# Side-chain swaps in a nanobody directed at a Marinomonas SnoaL-like domain protein

The surface covered by the nanobody consisted of one face of a helix and a neighbouring strand on the target, a SnoaL-like domain protein from Marinomonas. All structures and binding changes were computed from predicted interfaces, not measured.

Target sequence: MNILALSDDEIRDLAEQIWGDMVKGANSKDWALYSKYMLPESADEQARAAVEHQWQYSKMFTSLTEEREFLSVLRQGDHVVVLWKQWSSKVEGDFLVMLYLKSIADEVKVIGSWIR

Starting nanobody: EVQLVESGGGLVQAGGSLRLFCAASGFTLSDDTMAWLRQAPGKRREWVALIDSDGNTSYADSVKDRFTISRDNAKNTVSLQMNSLKPEDTAIYFCARADGNKFDLWGQGTQVTVSS

Predicted structure:
């Protein structure tokens, strides 16, 4: 499956499942669940340290709501970026999620994520 | 050009101290999470310390209470104070900038050798 050949709706459906599991992982501080779809090199010791640092110091990052607003899919070379407006149950405001997805050997993998 | 340059490495006896510096050029590091990582010969690269834009720090268990990461935004630098050095601290030390869960900018590294 080549994610670049999928429609925006098809990409959104995949991304909603992936980000949904990542939200559950972040809220429970569960690295295995959070990193479930990541490429090995995107889930190395350094990546885990950065994420766990955020879990220790960010109330927002560990209290993400299940509700979120889909914004867009961006096609950038060999990968896509899916965007949401995300909320927190403990921190006021709108937060931008960028989820970076790429097809590797017919599987969709997370190559990065970012929330600000 | 955006770059990171490490300095301060050298040869030091066990039990000694050393201070590493990382200078950023082409960007202002005040909004970034910065890290020190290290790689010993024949081993995988491992993270050592992180410091976020708010000044919160995290350390690998192997260096906790011996190493201190700090930032100096006026000089656009990050430093690593290394005390009570052990032979197993011998490695090339790298400064890196984190962008989400990945490190997108790396320095060339500086060699630290701890003799018994």
């Amino acid at each position: 499956m080549n994610i670049l050949a999928l429609s925006d709706d098809e990409i959104r459906d995949l991304a909603e499942q992936i980000w949904g599991d990542m939200v559950k992982g972040a809220n429970s501080k569960d690295w295995a669940l959070y990193s479930k779809y990541m490429l090995p090199e995107s889930a190395d010791e350094q990546a885990r340290a950065a994420v766990e640092h955020q879990w220790q110091y960010s109330k927002m990052f560990t209290s993400l709501t299940e509700e979120r607003e889909f914004l867009s899919v961006l096609r950038q070379g060999d990968h896509v970026v899916v965007l949401w407006k995300q909320w927190s149950s403990k921190v006021e405001g709108d937060f931008l999620v960028m989820l970076y997805l790429k097809s590797i050997a017919d599987e969709v993998k997370v190559i990065g994520s970012w929330i600000r | 050009e955006v770059q990171l340059v490490e300095s301060g490495g050298g040869l030091v006896q066990a039990g000694g101290s050393l201070r590493l510096f990382c200078a950023a050029s082409g960007f202002t590091l005040s909004d970034d999470t910065m890290a020190w990582l290290r790689q010993a010969p024949g081993k995988r690269r491992e993270w050592v310390a992180l410091i976020d834009s708010d000044g919160n720090t995290s350390y690998a268990d192997s260096v906790k209470d011996r190493f201190t990461i700090s930032r100096d935004n006026a000089k656009n630098t990050v430093s690593l104070q290394m005390n009570s050095l052990k032979p197993e601290d011998t490695a090339i030390y790298f400064c890196a900038r984190a962008d989400g869960n990945k490190f997108d900018l790396w320095g060339q590294g500086t060699q630290v050798t701890v003799s018994s």

Numbering runs sequentially along each chain and follows no antibody scheme. At the start, the binder's framework residues Leu37 and Trp47 lay against target Gln46, its CDR2 loop covered target His53 and Tyr57 further along the helix, and Asp99 in its CDR3 loop reached target Trp114 on the strand. Each trial modified the best design so far, termed the incumbent.

(1) The Asn101Trp variant was predicted to bind far more avidly than the starting design. In CDR3, asparagine had offered only a hydrogen bond to the backbone of target Ser42. Tryptophan settled against target Met38, Ser42, Ala47, Val51, Val110, Ile111 and Gly112 and hydrogen-bonded to Ser113. Filling this largely nonpolar pocket probably outweighed the loss of a hydrogen bond between binder Asp99 and target Trp114. The swap was kept.

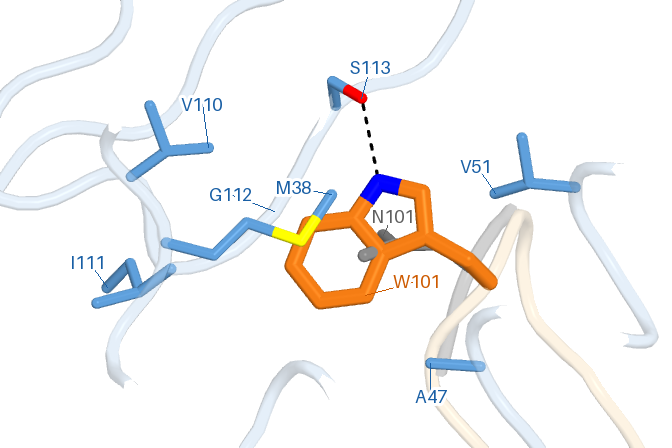
Asn101Trp (old side chain gray, new orange) among target Met38, Ala47, Val51 and Val110 to Ser113 (blue). In every panel, a dashed line is a polar contact in that particular model; the text goes by what most predictions agree on, which may be fewer bonds.

(2) The next swap, Phe103Tyr, helped modelled binding. Both rings rested on target Gln46, but tyrosine exchanged a contact with target Ala50 for a hydrogen bond to the Gln46 backbone. Binder Asp99 also gained hydrogen bonds and packing with target Trp114, suggesting that the added hydroxyl steadied CDR3. Tyr103 joined Trp101 in the incumbent.

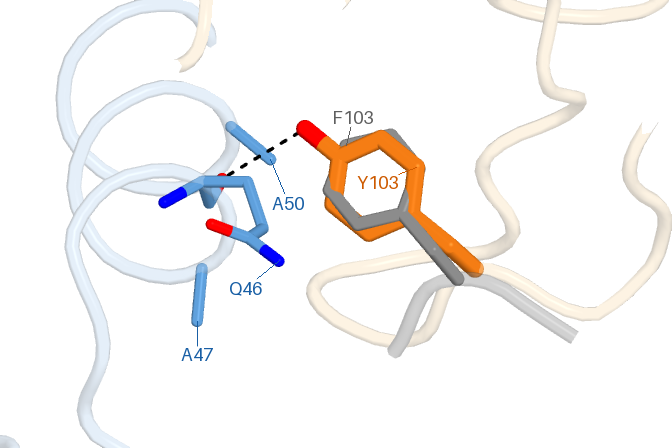
Phe103Tyr beside target Gln46, Ala47 and Ala50.

(3) Incorporating Asn56Met was expected to reduce affinity sharply. The CDR2 asparagine had lain against target Tyr57. With the longer, nonpolar methionine, the binder could not be placed reliably, so no new contacts were available to explain the loss.

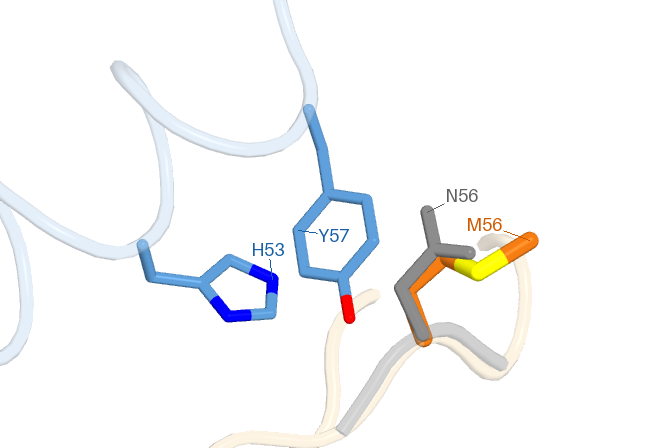
Asn56Met near target His53 and Tyr57.

(4) The Asn56His substitution was roughly neutral for predicted affinity. Histidine, planar and polar like the amide it replaced, preserved the contact with target Tyr57. The incumbent retained Asn56.

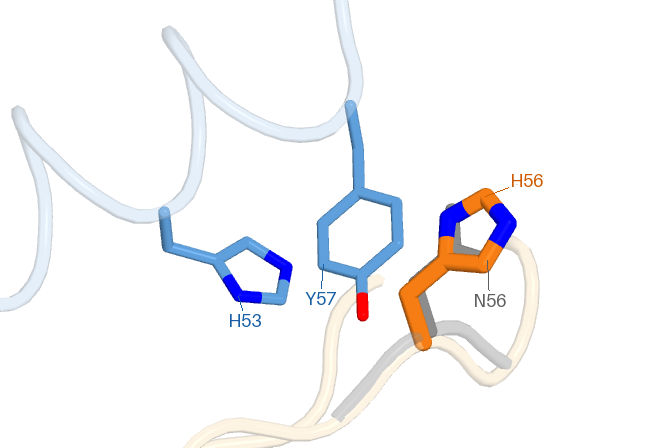
Asn56His near target His53 and Tyr57.

(5) Computed affinity after Asn56Asp was greatly reduced. Although aspartate matches the size of the asparagine that met target Tyr57, no dependable binding geometry emerged. Taken with the methionine and histidine results, this suggested a preference for a neutral, polar side chain.

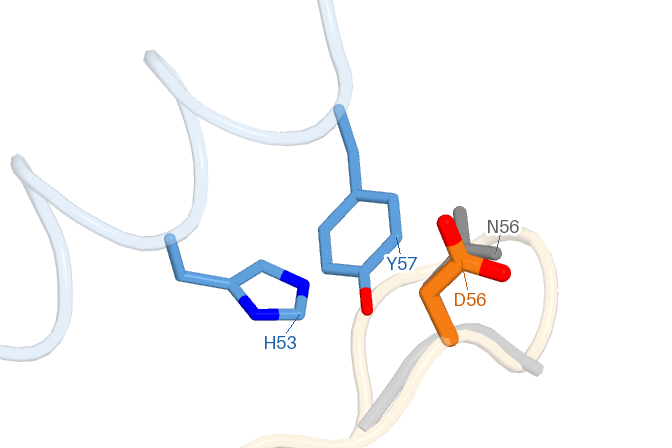
Asn56Asp, overlaid on the earlier pose, with target His53 and Tyr57.

(6) The Asp52Gln + Thr57Ile + Gly100Lys variant was predicted to bind far less avidly than the incumbent. Binder Asp52 had hydrogen-bonded to target His53, binder Thr57 had made a backbone hydrogen bond to target Tyr57, and binder Gly100 had grazed target Ala50, Gln54 and Trp114. The larger replacements may have crowded the interface, but the complex was uncertain and no single swap could be blamed.

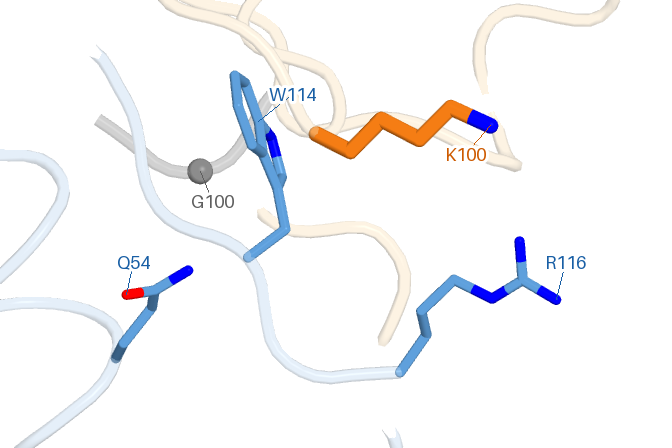
Gly100Lys, overlaid on the earlier pose, with target Gln54, Trp114 and Arg116.

(7) The next swap, Lys102Arg, hurt modelled binding. The CDR3 lysine had hydrogen-bonded to the backbone of target Ile111 while lying along target Trp114. Arginine preserved the charge and the bond but lost the ring contact, which pointed to packing as the more valuable interaction.

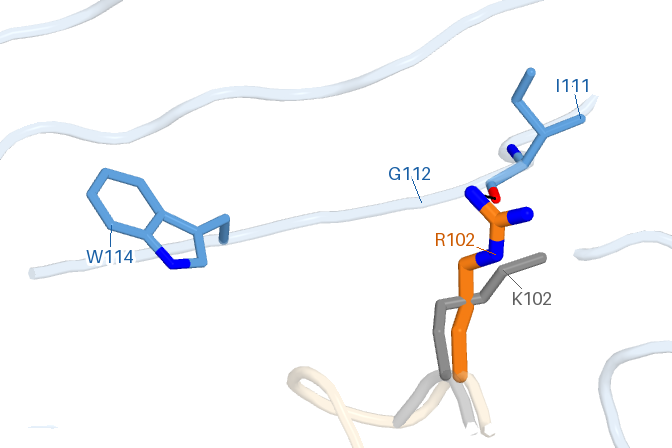
Lys102Arg beside target Ile111, Gly112 and Trp114.

(8) Incorporating Thr57Val + Trp101Ala + Tyr103Asp was expected to lower affinity severely. Besides altering the CDR2 residue bonded to target Tyr57, it removed both the indole that filled the pocket and the ring on target Gln46. No credible complex resulted, plausibly for want of these aromatic anchors, although the effects were not separated.

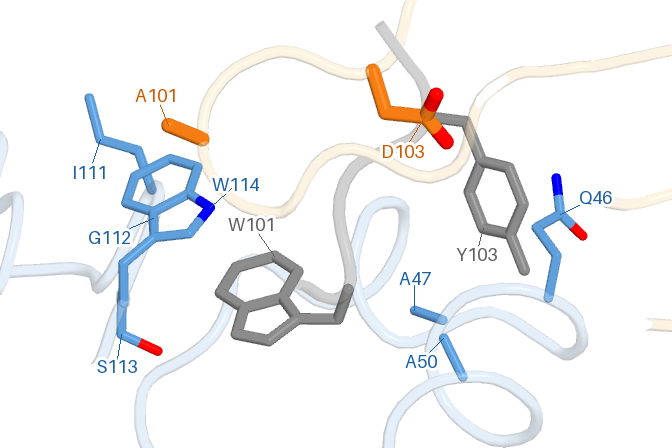
Trp101Ala + Tyr103Asp, overlaid on the earlier pose, with target Gln46, Ala47, Ala50 and Ile111 to Trp114.

(9) The Ser58Tyr + Trp101Ile + Tyr103Ala substitutions greatly reduced predicted affinity. The small CDR2 serine, formerly hydrogen-bonded to target His53, became bulky, while both CDR3 anchors shrank. The binder's position was left unresolved, and crowding, lost packing or both could have been responsible.

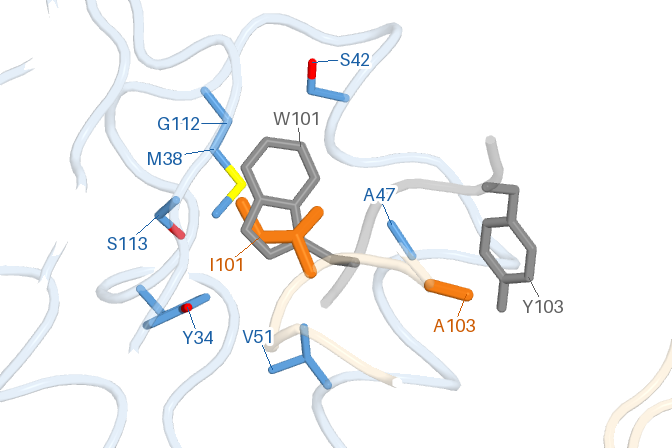
Trp101Ile + Tyr103Ala with target Tyr34, Met38, Ser42, Ala47, Val51, Gly112 and Ser113.

(10) Computed affinity after Asp104Glu was essentially unchanged. The CDR3 aspartate had no consistent target partner, and the longer glutamate only brushed target Trp114, as might be expected of a peripheral position. Binder Tyr103 gained contact with target Ala50 without evident benefit, and the swap was not kept.

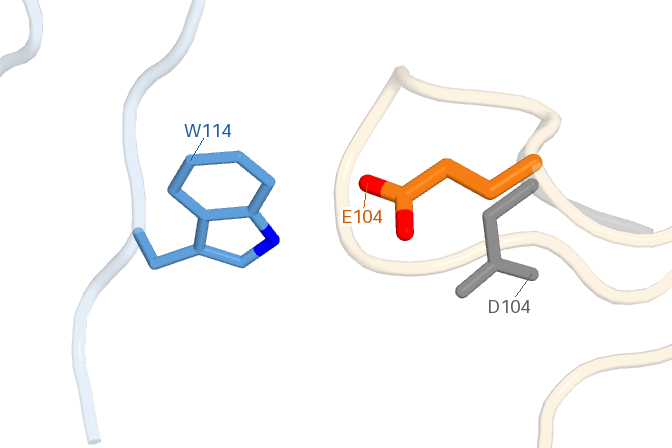
Asp104Glu near target Trp114.

(11) The Lys102Leu variant was predicted to bind about as well as the incumbent. Leucine gave up the hydrogen bond to target Ile111 but, unlike arginine, stayed against target Trp114. Nonpolar contact therefore appeared sufficient here. The incumbent retained Lys102.

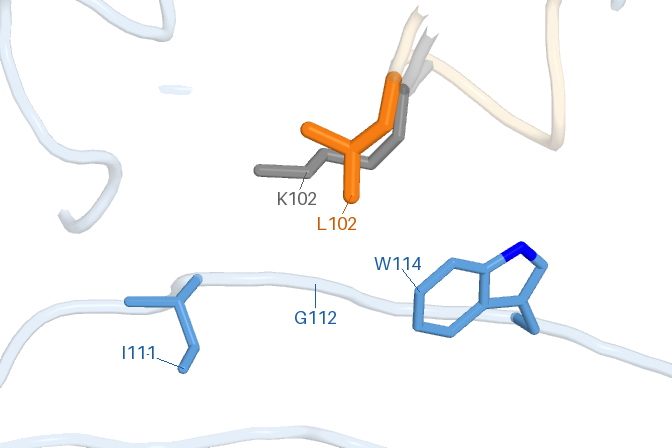
Lys102Leu beside target Ile111, Gly112 and Trp114.

(12) The combination Asp99Trp + Lys102Ser + Tyr103Phe badly hurt modelled binding. Binder Trp99 touched target Met98 and Trp114 but lacked aspartate's hydrogen bonds, Ser102 made no lasting contact, and Phe103 met target Gln46 without bonding to it. In the framework, Arg45 gained a backbone hydrogen bond to target Gln46 while Trp47 lost one to target Glu45. The new contacts apparently could not offset the combined losses.

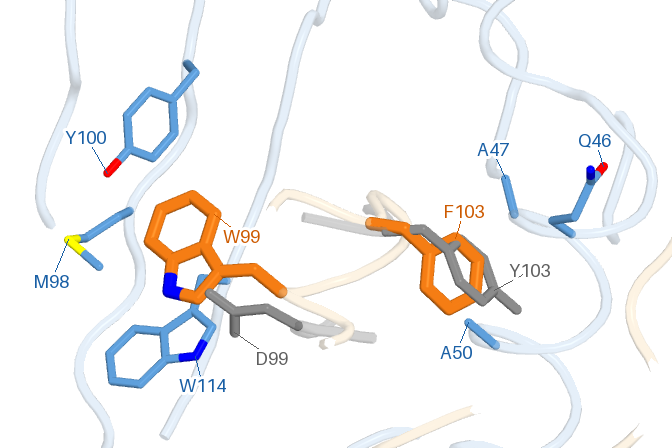
Asp99Trp + Tyr103Phe with target Gln46, Ala47, Ala50, Met98, Tyr100 and Trp114.

(13) Incorporating Asn56Ile + Asp99Ala + Lys102Val was expected to reduce affinity steeply. Aliphatic side chains replaced polar ones that had engaged target Tyr57, Trp114 and Ile111, and the predicted arrangement became unreliable. The result agreed with a polar preference at binder position 56 but did not isolate it.

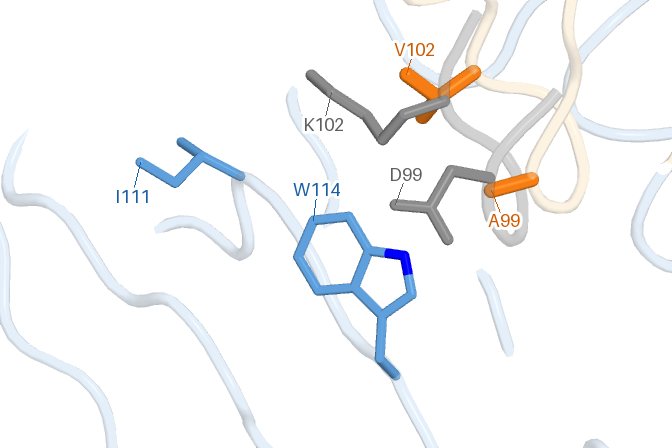
Asp99Ala + Lys102Val, overlaid on the earlier pose, with target Ile111 and Trp114.

(14) The Asn56Val + Asp99Asn + Tyr103Ser substitutions strongly reduced predicted affinity. They removed the amide beside target Tyr57, the charge beside target Trp114 and the ring on target Gln46. Without a trustworthy structure, the loss could not be traced to particular contacts.

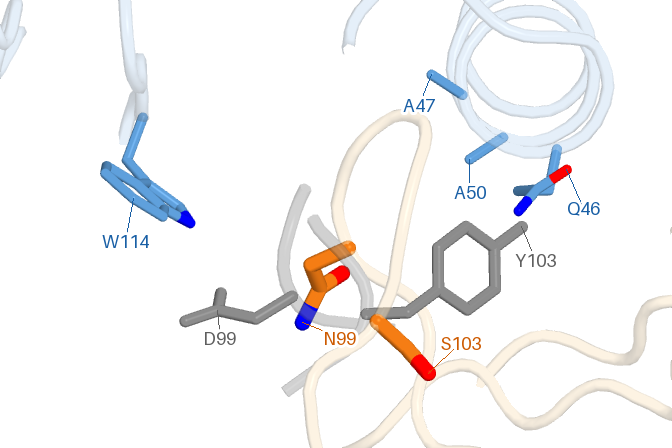
Asp99Asn + Tyr103Ser, overlaid on the earlier pose, with target Gln46, Ala47, Ala50 and Trp114.

(15) Computed affinity after Tyr103Ser alone was greatly reduced. Serine scarcely reached target Gln46, and backbone-mediated hydrogen bonds from binder Trp47, Asp99 and Lys102 to target Glu45, Trp114 and Ile111, respectively, disappeared. The hydroxyl seemed useful only when carried on a ring that could position it and brace the surrounding interface.

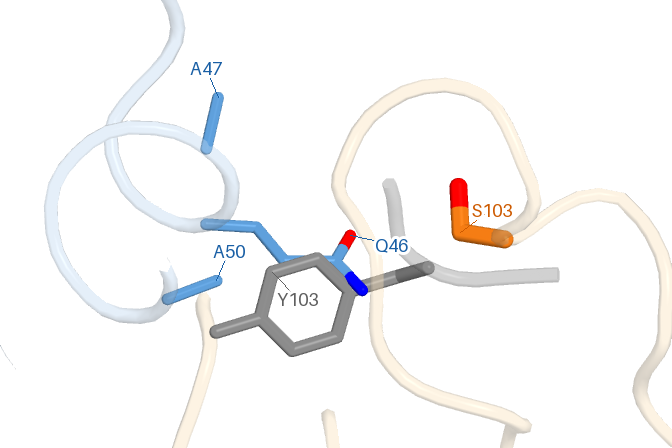
Tyr103Ser beside target Gln46, Ala47 and Ala50.

(16) The Tyr103Asn variant was predicted to bind far less avidly than the incumbent. Asparagine hydrogen-bonded to target Gln46 but did not reproduce tyrosine's packing. Binder Trp47 and Asp99 again lost backbone hydrogen bonds, and binder Lys102 came away from target Trp114. A polar contact alone thus appeared unable to replace the ring.

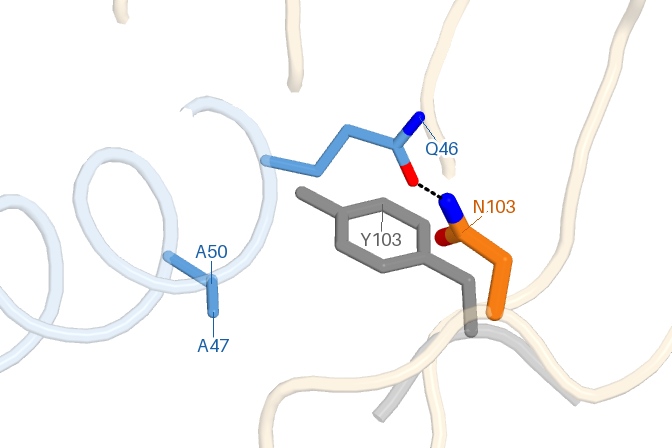
Tyr103Asn beside target Gln46, Ala47 and Ala50.

(17) The combination Thr57Ala + Ala98Val + Lys102Leu helped modelled binding. Binder Ala57 maintained the backbone hydrogen bond to target Tyr57, Val98 lightly touched target Ala50 where alanine had made no stable contact, and Leu102 rested on target Trp114 without lysine's bond to target Ile111. Because Lys102Leu alone had been neutral, the gain probably involved one or both of the other swaps, though the contacts did not clearly explain it. All three were kept.

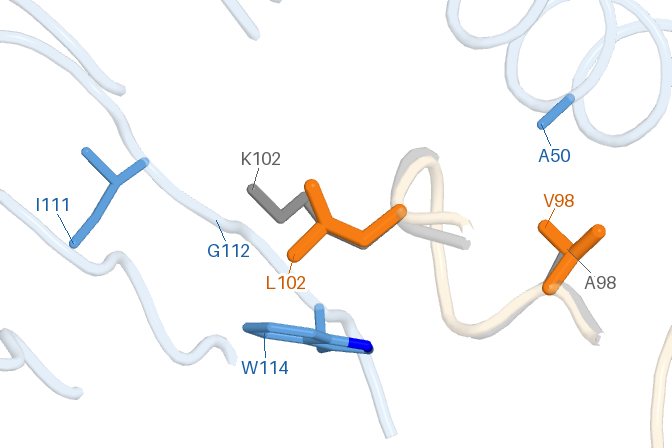
Lys102Leu + Ala98Val with target Ala50, Ile111, Gly112 and Trp114.

The best design overall carried Thr57Ala + Ala98Val + Asn101Trp + Lys102Leu + Phe103Tyr. Its interface was modelled with confidence, and it was predicted to bind far better than the starting nanobody.

Final nanobody: EVQLVESGGGLVQAGGSLRLFCAASGFTLSDDTMAWLRQAPGKRREWVALIDSDGNASYADSVKDRFTISRDNAKNTVSLQMNSLKPEDTAIYFCARVDGWLYDLWGQGTQVTVSS

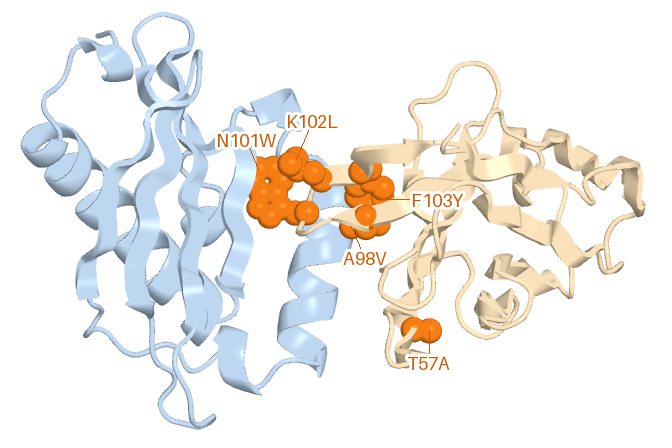
The final complex, with the target pale blue, the binder pale orange and side chains that differ from the start as orange spheres.

Against this target, the predictions favored two aromatic anchors in CDR3: tryptophan at 101 to fill the pocket between helix and strand, and tyrosine at 103 to cover target Gln46 and bond to its backbone. Binder position 102 suited a side chain that lay against target Trp114, as lysine and leucine did and arginine did not. Binder Asp99, never varied alone, hydrogen-bonded to that tryptophan and formed a salt bridge with target Arg116 in the final model.

In CDR2, the favored designs kept Asp52 and Ser58 bonded to target His53, and position 56 accepted asparagine or histidine beside target Tyr57. Alanine sufficed at binder position 57, whose bond was made through the backbone. The predictions argued against methionine or aspartate at 56, small polar residues at 103, and combinations that removed several side-chain interactions at once.